# Minibinder edits against a DUF3237 family protein

The target is a DUF3237 family protein from Lactobacillaceae, possibly a single domain of it.

Target sequence: MHNEFFLKMNIKLGEPLVIGQTDQGLFKVIPIIGGNFRGKLTGKVLAFGGDFNYRYDDCYSQAHARYILECEKECLYVDNTIDVDKNKSLLTHLHFTCDKNGKFGDFNYRTFLGKLVSGDKESVIIEVYEVKDNDK

Starting binder, 85 residues: SKYRVIEEAKKIVEENGLELKANVEKYNGDSYDYWFAILDKDGKTLAYIEIEVPDDEDISEEEVYSKVLAEFKEAFDAFLAEYNQ

Predicted complex (target, then binder):
């Protein structure tokens, strides 16, 4: 089993919408307002979606981002989640949902891993890798 | 400017009947990330070239231009050799 580079995404963020403290942590929604991606595919991040984020403390949080990529006139829906421990590598669970009859329909059954490689209040960079068998 | 090398790369790619999407971004505070996506006429990505340059005040814009262009040409020529087989 090995990882193969697939995409690098530059995801632009809007101002956080802070909902407030809950029993599950400080809840906020961070809008996704655009961006680009490149690699095995090249295109743009649509200005829809957001990161639904719970902050537990200085070290631990949970991020769940849902957004849309546009490539070759088709849309790919992205579901990307991470349980953050800032003392560890920031790997994410990333899945694409695509039209089964479109150019990217096989993506629905492929295995991807995300890596949060940098970020600030204006953008995040996520590298996407495809997990493959060693005999492929 | 940082975009001068991208304009030159675009000429090189288009002279070979292909399309280029490219930009330069700073995402970690220590370096600039130049990226070049080589596309066919249908928008399919054929090759991806990424060149990272330190954000160093002692490196002139001309030195960055020369470095990035040389590395781009090397990668693009390697791509063309395989693509044209």
């Amino acid at each position: 089993m090995h990882n193969e580079f697939f995409l690098k995404m530059n995801i632009k963020l809007g101002e956080p919408l802070v909902i407030g403290q809950t029993d599950q942590g400080l809840f906020k929604v961070i809008p996704i307002i655009g961006g680009n991606f490149r690699g095995k595919l090249t295109g743009k991040v649509l200005a829809f979606g957001g990161d639904f984020n719970y902050r537990y403390d200085d070290c631990y949080s949970q991020a769940h981002a849902r957004y849309i990529l546009e490539c070759e006139k088709e849309c790919l829906y992205v579901d990307n989640t991470i349980d953050v421990d800032k003392n560890k590598s920031l790997l994410t669970h990333l899945h694409f949902t695509c039209d089964k009859n479109g150019k990217f329909g096989d993506f629905n059954y492929r295995t991807f891993l995300g890596k949060l490689v940098s970020g600030d209040k204006e953008s995040v960079i996520i590298e996407v890798y495809e997990v493959k068998d060693n005999d492929k | 400017s940082k975009y001068r090398v991208i304009e030159e790369a675009k000429k090189i790619v288009e002279e070979n009947g292909l399309e280029l999407k490219a930009n330069v971004e700073k995402y970690n505070g220590d370096s600039y990330d130049y990226w070049f996506a080589i596309l066919d006429k249908d928008g399919k990505t054929l090759a991806y070239i990424e060149i990272e340059v330190p954000d160093d005040e002692d490196i002139s814009e001309e030195e960055v231009y020369s470095k990035v262009l040389a590395e781009f040409k090397e990668a693009f020529d390697a791509f063309l050799a395989e693509y044209n087989q």

The site spans several target strands, including Phe5, Lys8, Asn10, Asn36, Arg38, Ser118 and Ile125, and a loop running from Gly39 to Thr42. The binder meets it with three strands and a loop. Each mutant is made from the running best and compared with it. All structures and binding effects here are model predictions, and experiments might show something different.

## 1. E25D+A37S

Per the model, E25D+A37S probably boosts affinity for the target. On binder strand 1, the shorter Asp25 keeps the salt bridge to target Arg38 and the hydrogen bond to Asn10, but loses the one to Asn36. On strand 2, Ser37 packs against target Thr42 as alanine did and adds a hydrogen bond to it. That bond may help, though neither edit is tested alone. This mutant becomes the running best.

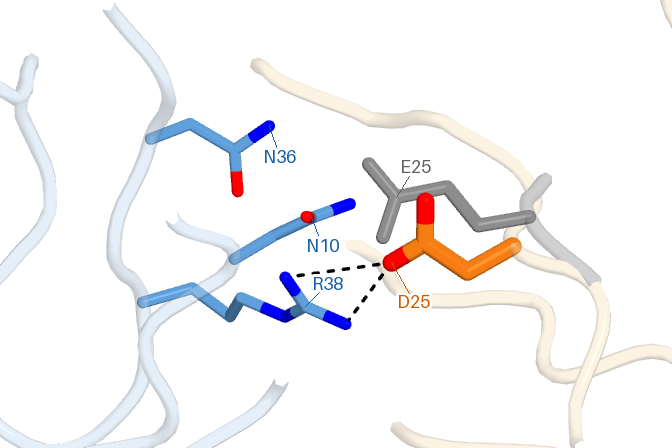
E25D near target Asn10, Asn36 and Arg38, with the old side chain gray, the new one orange and target residues blue. Only one of the repeated predictions is pictured each time, with dashes for its possible hydrogen bonds; a bond that most other predictions lack is treated as absent in the text.

## 2. L39V+E50D

In the L39V+E50D mutant, predicted recognition of the target is about equal to that of the running best. Binder strand 2 loses its faint contact between Leu39 and target Thr42, while Asp50 on strand 3 keeps the salt bridge to target Lys8, suggesting either acid can serve. Binder Asn28 gains hydrogen bonds to target Ser118 and Gly119, without net benefit. Neither edit is kept.

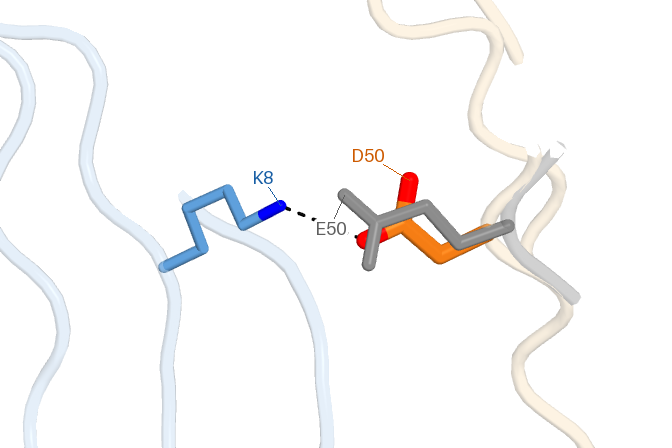
E50D beside target Lys8.

## 3. Y27M

Bottom line on Y27M: much poorer predicted binding. Tyr27, on binder strand 1, hydrogen-bonds to target Lys8 and packs against Ile125. Methionine cannot supply the hydroxyl, and this version of the binder appears to depend on something tyrosine provides. The model cannot place the mutant reliably, and the edit is dropped.

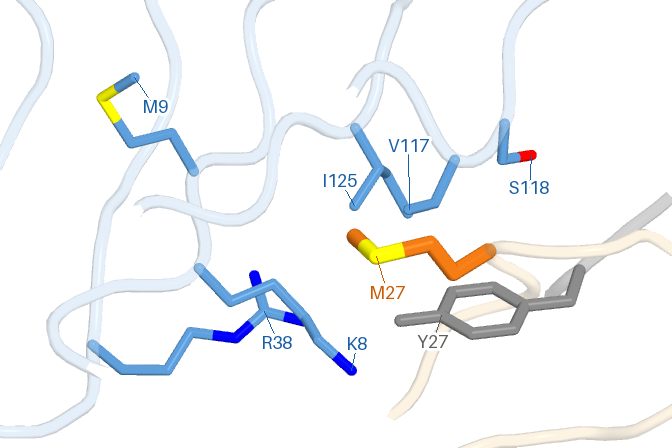
Y27M laid onto the earlier pose, near target Lys8, Ser118 and Ile125.

## 4. N28F+W35Q

The binder bearing N28F+W35Q is predicted to engage the target far less tightly than the running best does. Binder loop residue Asn28 only grazes target Ser118 and Gly119, while Trp35 on strand 2 lies against target Arg38. Losing a broad ring beside arginine could be costly, as could added bulk in the loop. No dependable pose emerges to distinguish these, and both edits are discarded.

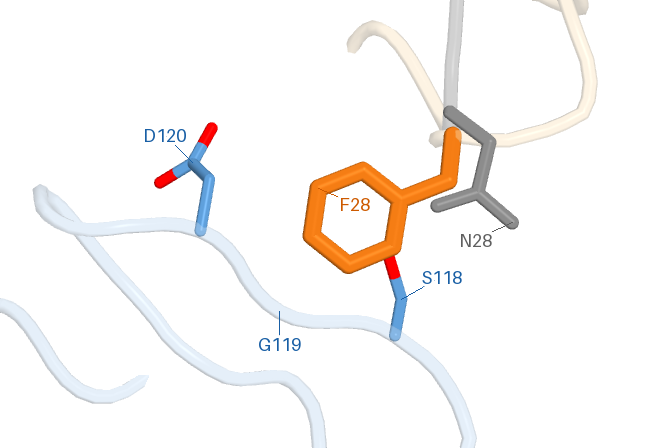
N28F laid onto the earlier pose, near target Ser118, Gly119 and Asp120.

## 5. K44M+T45S

If K44M+T45S is applied to the binder, binding is expected to fall sharply. In the binder loop, Lys44 just reaches target Glu72, while Thr45 packs against target Lys40 and hydrogen-bonds to the backbone and side chain of Thr42. The edits remove a positive charge and a methyl group, and either might matter. The mutant's placement is uncertain, and it is set aside.

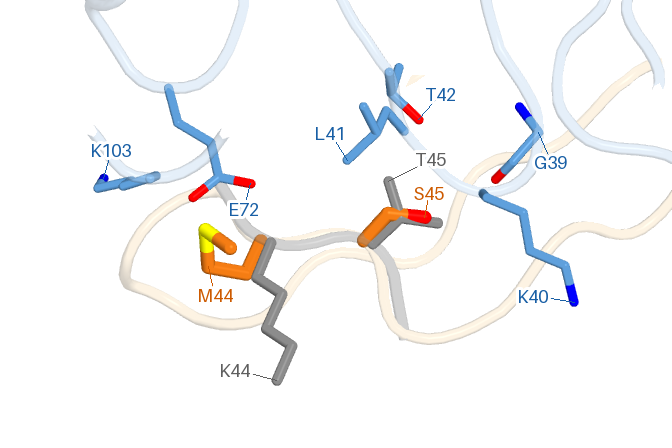
K44M+T45S laid onto the earlier pose, near target Lys40, Thr42 and Glu72.

## 6. G43E+T45S

Once G43E+T45S is made, the predicted interaction with the target is badly undermined. Binder Ser45 still bonds to the backbone of target Thr42, but loses the side-chain bond and packs against Leu41 instead of Lys40. Binder Glu43, like glycine, hardly meets target Glu72, although Lys44 now rests against it. Replacing a flexible glycine may also strain the loop, so serine cannot take all the blame. The running best stands.

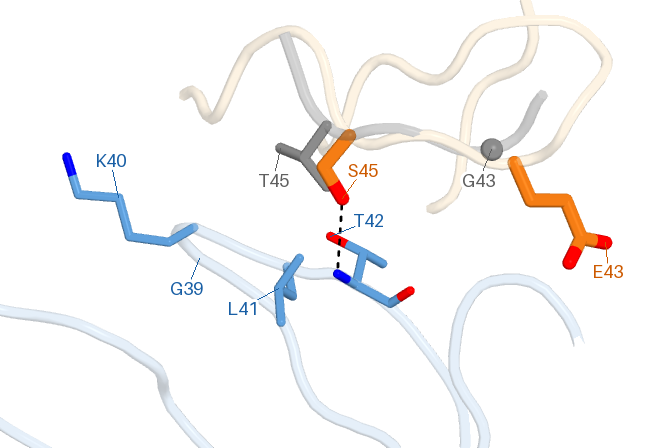
G43E+T45S beside target Gly39, Lys40, Leu41 and Thr42.

## 7. K26R

Per the model, K26R probably does little to affinity for the target. Lys26 on binder strand 1 has no lasting target contact, and arginine only brushes target Ser118. The swap preserves charge at a peripheral position and is not kept.

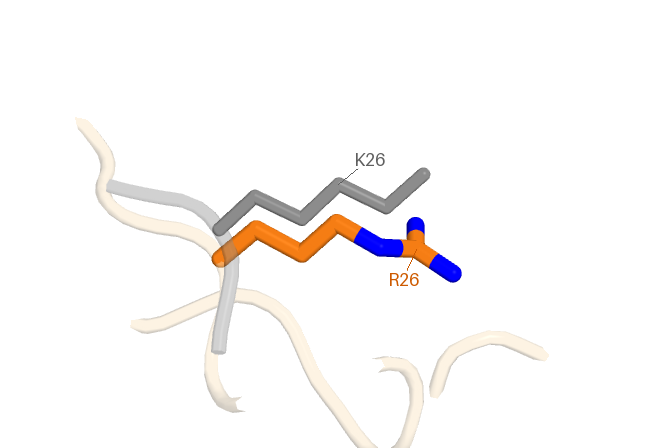
K26R, with no target residue close enough to draw.

## 8. T45I

In the T45I mutant, predicted recognition of the target is far poorer than in the running best, with no trustworthy pose. Isoleucine keeps threonine's branching but is larger and lacks the hydroxyl. This single edit suggests that the binder loop needs a small polar group against target Thr42, and that hydrophobic packing on Lys40 cannot substitute. Thr45 stays.

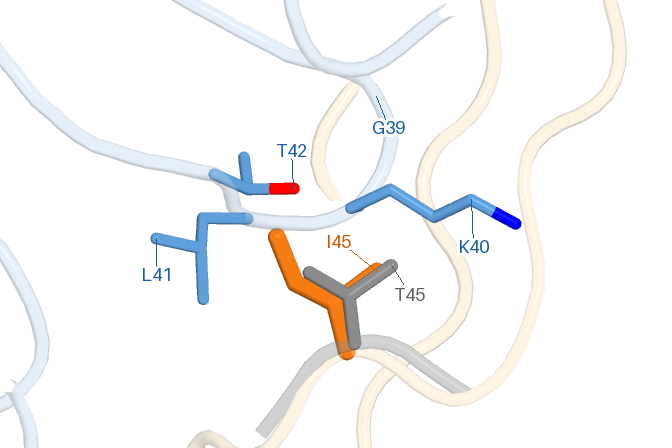
T45I laid onto the earlier pose, beside target Gly39 through Thr42.

## 9. I6F

Bottom line on I6F: improved predicted binding. Position 6, in binder helix 1, makes no steady target contact with either side chain. Elsewhere, binder Asp25 gains packing against target Asn10, and binder Asn28 forms hydrogen bonds to target Ser118 and Gly119. The larger ring may adjust how the helix supports the strands. Similar Asn28 bonds accompany no gain in mutant 2, however, so contacts do not fully explain the result. I6F joins the running best.

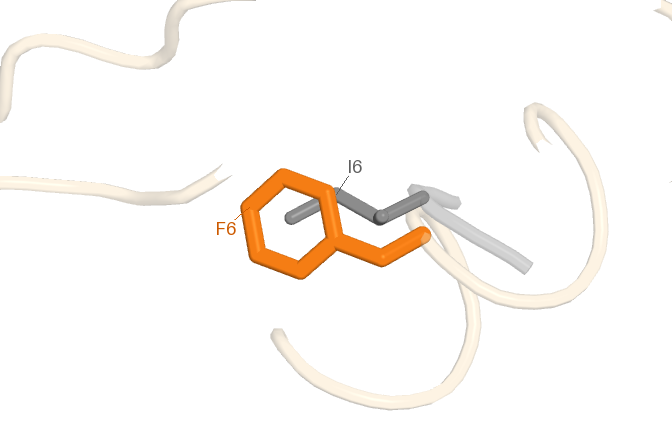
I6F, with no target residue near enough to show.

## 10. Y27E+N28Y

The binder bearing Y27E+N28Y is predicted to engage the target less tightly than the running best does. Binder Glu27 forms a salt bridge with target Lys8, but gives up packing on Ile125 and sits near the like-charged Glu127. Binder Tyr28 packs against target Val117 and Ser118 and keeps the Gly119 bond, but loses the hydrogen bonds to Ser118. Binder Asp25 and Trp35 also lose some packing. The new salt bridge apparently cannot offset these costs, and neither edit is kept.

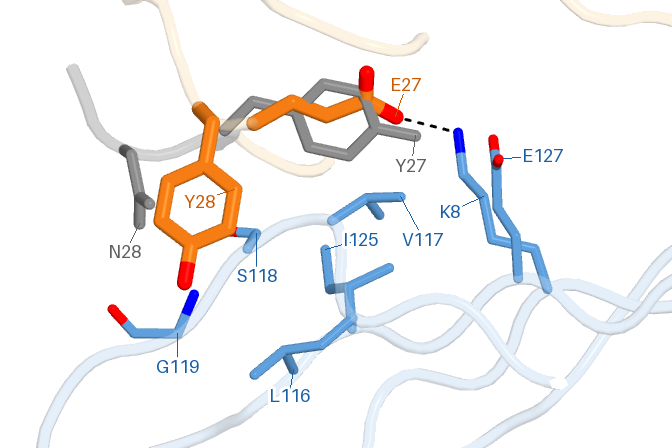
Y27E+N28Y near target Lys8, Val117, Ser118, Gly119, Ile125 and Glu127.

## 11. K26R

If K26R is applied to the binder now carrying Phe6, binding is expected to stay roughly flat. Lysine and arginine both merely skim target Ser118 and Ile125, so the guanidinium group seems to find no useful partner. Lys26 remains.

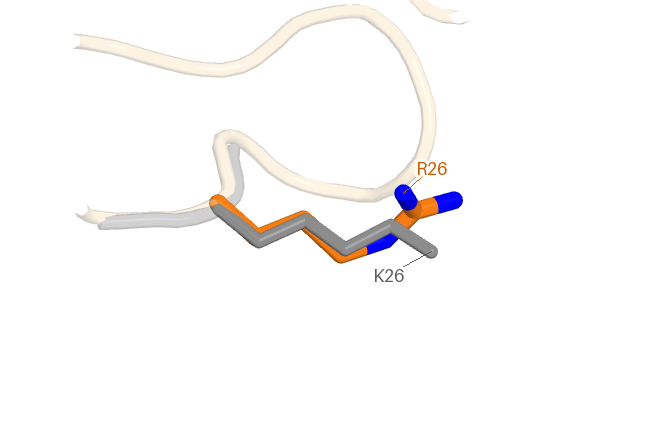
K26R in the Phe6 binder, with no target residue close enough to draw.

## 12. N28L+E50K

Once N28L+E50K is made, the modelled interaction is greatly weakened. Binder Leu28 loses the hydrogen bonds to target Ser118 and Gly119. Binder Lys50 puts a positive charge where an acid paired with target Lys8, and holds no steady contact. Binder Asp25 also loses its hold on target Asn10, and binder Asp33 its salt bridge to Arg38. Either edit could drive this wider disruption, and both are dropped.

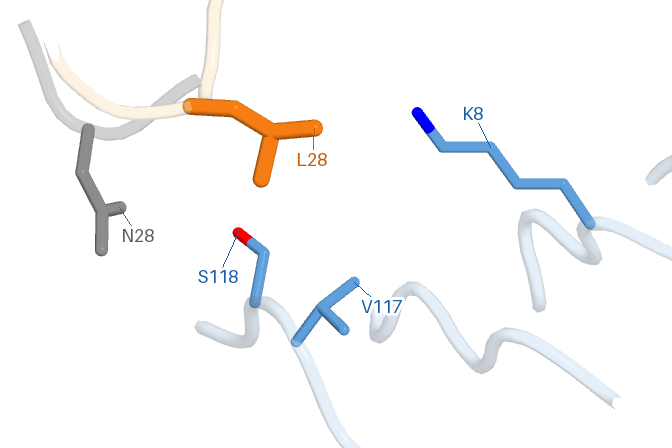
N28L near target Lys8, Val117 and Ser118, with the old binder laid onto the new pose.

## 13. K44F

Per the model, K44F probably lowers affinity for the target steeply, leaving no reliable pose. Binder Lys44 has only marginal contact with target Glu72, which does not explain so large a loss. Longer-range charge attraction or the shape of the binder loop may be involved. The edit is discarded.

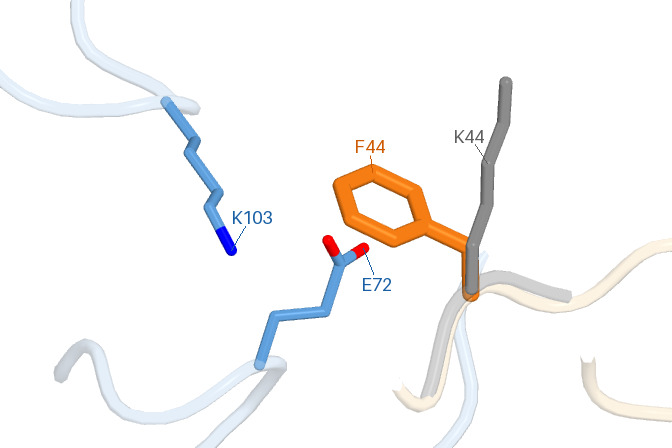
K44F laid onto the earlier pose, near target Glu72 and Lys103.

## 14. K21A+Y27M

In the K21A+Y27M mutant, predicted recognition of the target is improved over the running best. Shortening Lys21 on binder strand 1 removes most of its contact with target Thr42, and binder Leu39 now packs there. Binder Met27 gives up the contacts with target Lys8 but keeps packing against Ile125.

Y27M alone causes a large predicted loss in mutant 3, so its effect seems to depend on context. Ala21, Phe6 or both may make methionine acceptable, and the gain cannot be assigned to one edit. Both edits carry forward.

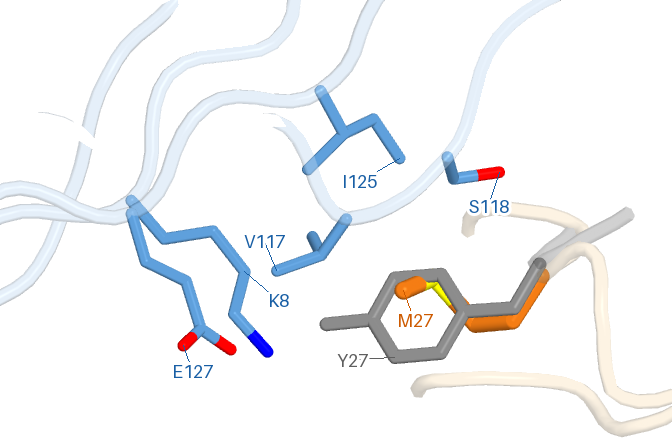
Y27M near target Lys8, Val117, Ser118, Ile125 and Glu127.

## 15. K44N+E50L

Bottom line on K44N+E50L: much poorer predicted binding. Binder Leu50 cannot form the salt bridge that glutamate makes with target Lys8, and Asn44 removes the binder's positive charge near target Glu72. Either loss could contribute, and the model finds no convincing placement. The running best is unchanged.

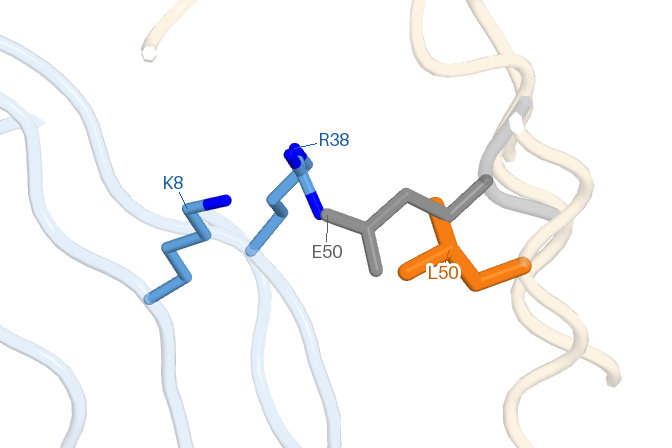
E50L near target Lys8 and Arg38.

## 16. S37F+T45F

The binder bearing S37F+T45F is predicted to engage the target far less tightly than the running best does, and in a different pose. Both binder hydroxyls that bonded to target Thr42 are gone. Phe37 instead packs against target His93 and Leu113, and Phe45 against the target's N-terminal residues, Leu113 and Val131. The rings probably suit the original polar patch poorly, and the new contacts do not compensate. Neither edit is kept.

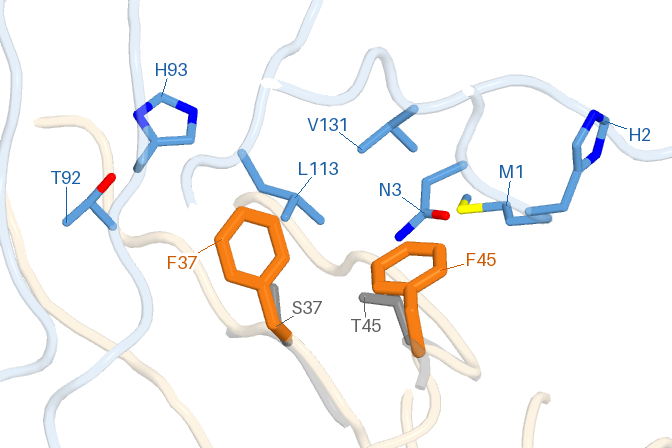
S37F+T45F near target Met1, His93, Leu113 and Val131, with the old binder laid onto the new pose.

## 17. D33Y

If D33Y is applied to the binder, binding is expected to go down. Asp33 on binder strand 2 forms salt bridges with target Lys8 and Arg38, whereas tyrosine makes no stable contact. Binder Met27 gains packing on target Val117, but binder Thr45 and Tyr48 lose theirs on target Lys40 and Phe5, respectively. An acid appears to suit this basic patch better, so Asp33 stays.

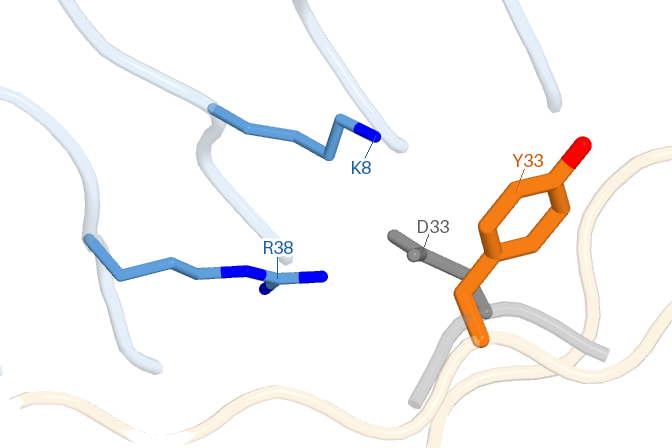
D33Y beside target Lys8 and Arg38.

## 18. D25S+T45V

Once D25S+T45V is made, the predicted interaction is severely undermined, and the pose becomes uncertain. Binder Ser25 lacks the charge that paired with target Arg38. Binder Val45 matches threonine's shape but has no hydroxyl for target Thr42. Both removals plausibly hurt, though their shares are unknown, and the mutant is not kept.

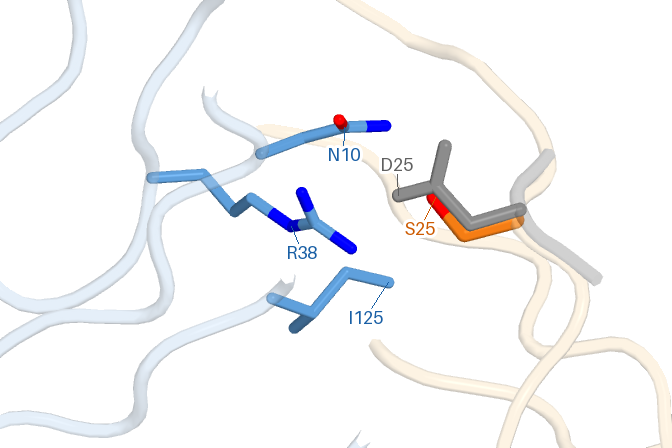
D25S laid onto the earlier pose, near target Asn10, Arg38 and Ile125.

## The final design

The overall best is mutant 14, which carries I6F+K21A+E25D+Y27M+A37S. Its predicted binding is far better than that of the start, and its interface is modelled with confidence.

Final sequence: SKYRVFEEAKKIVEENGLELAANVDKMNGDSYDYWFSILDKDGKTLAYIEIEVPDDEDISEEEVYSKVLAEFKEAFDAFLAEYNQ

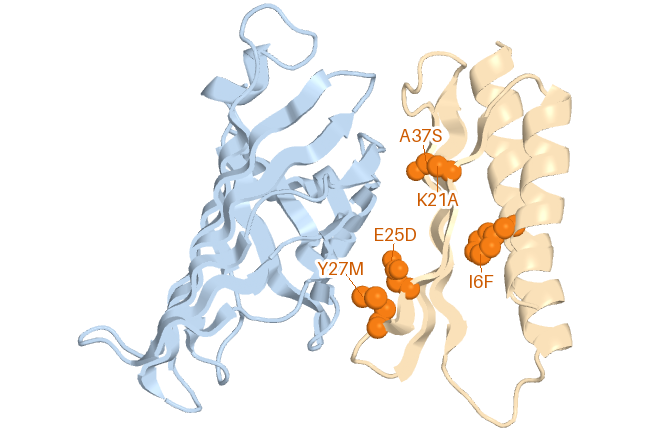
The final complex, with the target pale blue, the binder pale orange and side chains that differ from the start as orange spheres.

## What this target wants from a binder

The predictions favor acids facing target Lys8 and Arg38, at binder positions 25, 33 and 50. Asp33 has the most direct support, and position 50 appears to accept glutamate or aspartate. At target Thr42 they favor small hydroxyl-bearing side chains, namely binder Ser37 and especially Thr45, which every preferred design retains.

Around these polar contacts, binder Trp35 and Tyr48 lay aromatic rings against target Arg38, though neither is tested alone. Binder Asn28 hydrogen-bonds to target Ser118 and Gly119. Position 27 favors a side chain that packs on target Ile125, either tyrosine or, alongside Phe6 and Ala21, methionine. Phe6 also shows that a residue outside the interface can improve predicted binding.

The predictions argue against removing or reversing the binder's acidic charges, putting hydrophobic bulk against target Thr42, placing an acid near target Glu127, and replacing binder Lys44, however slight its contact looks.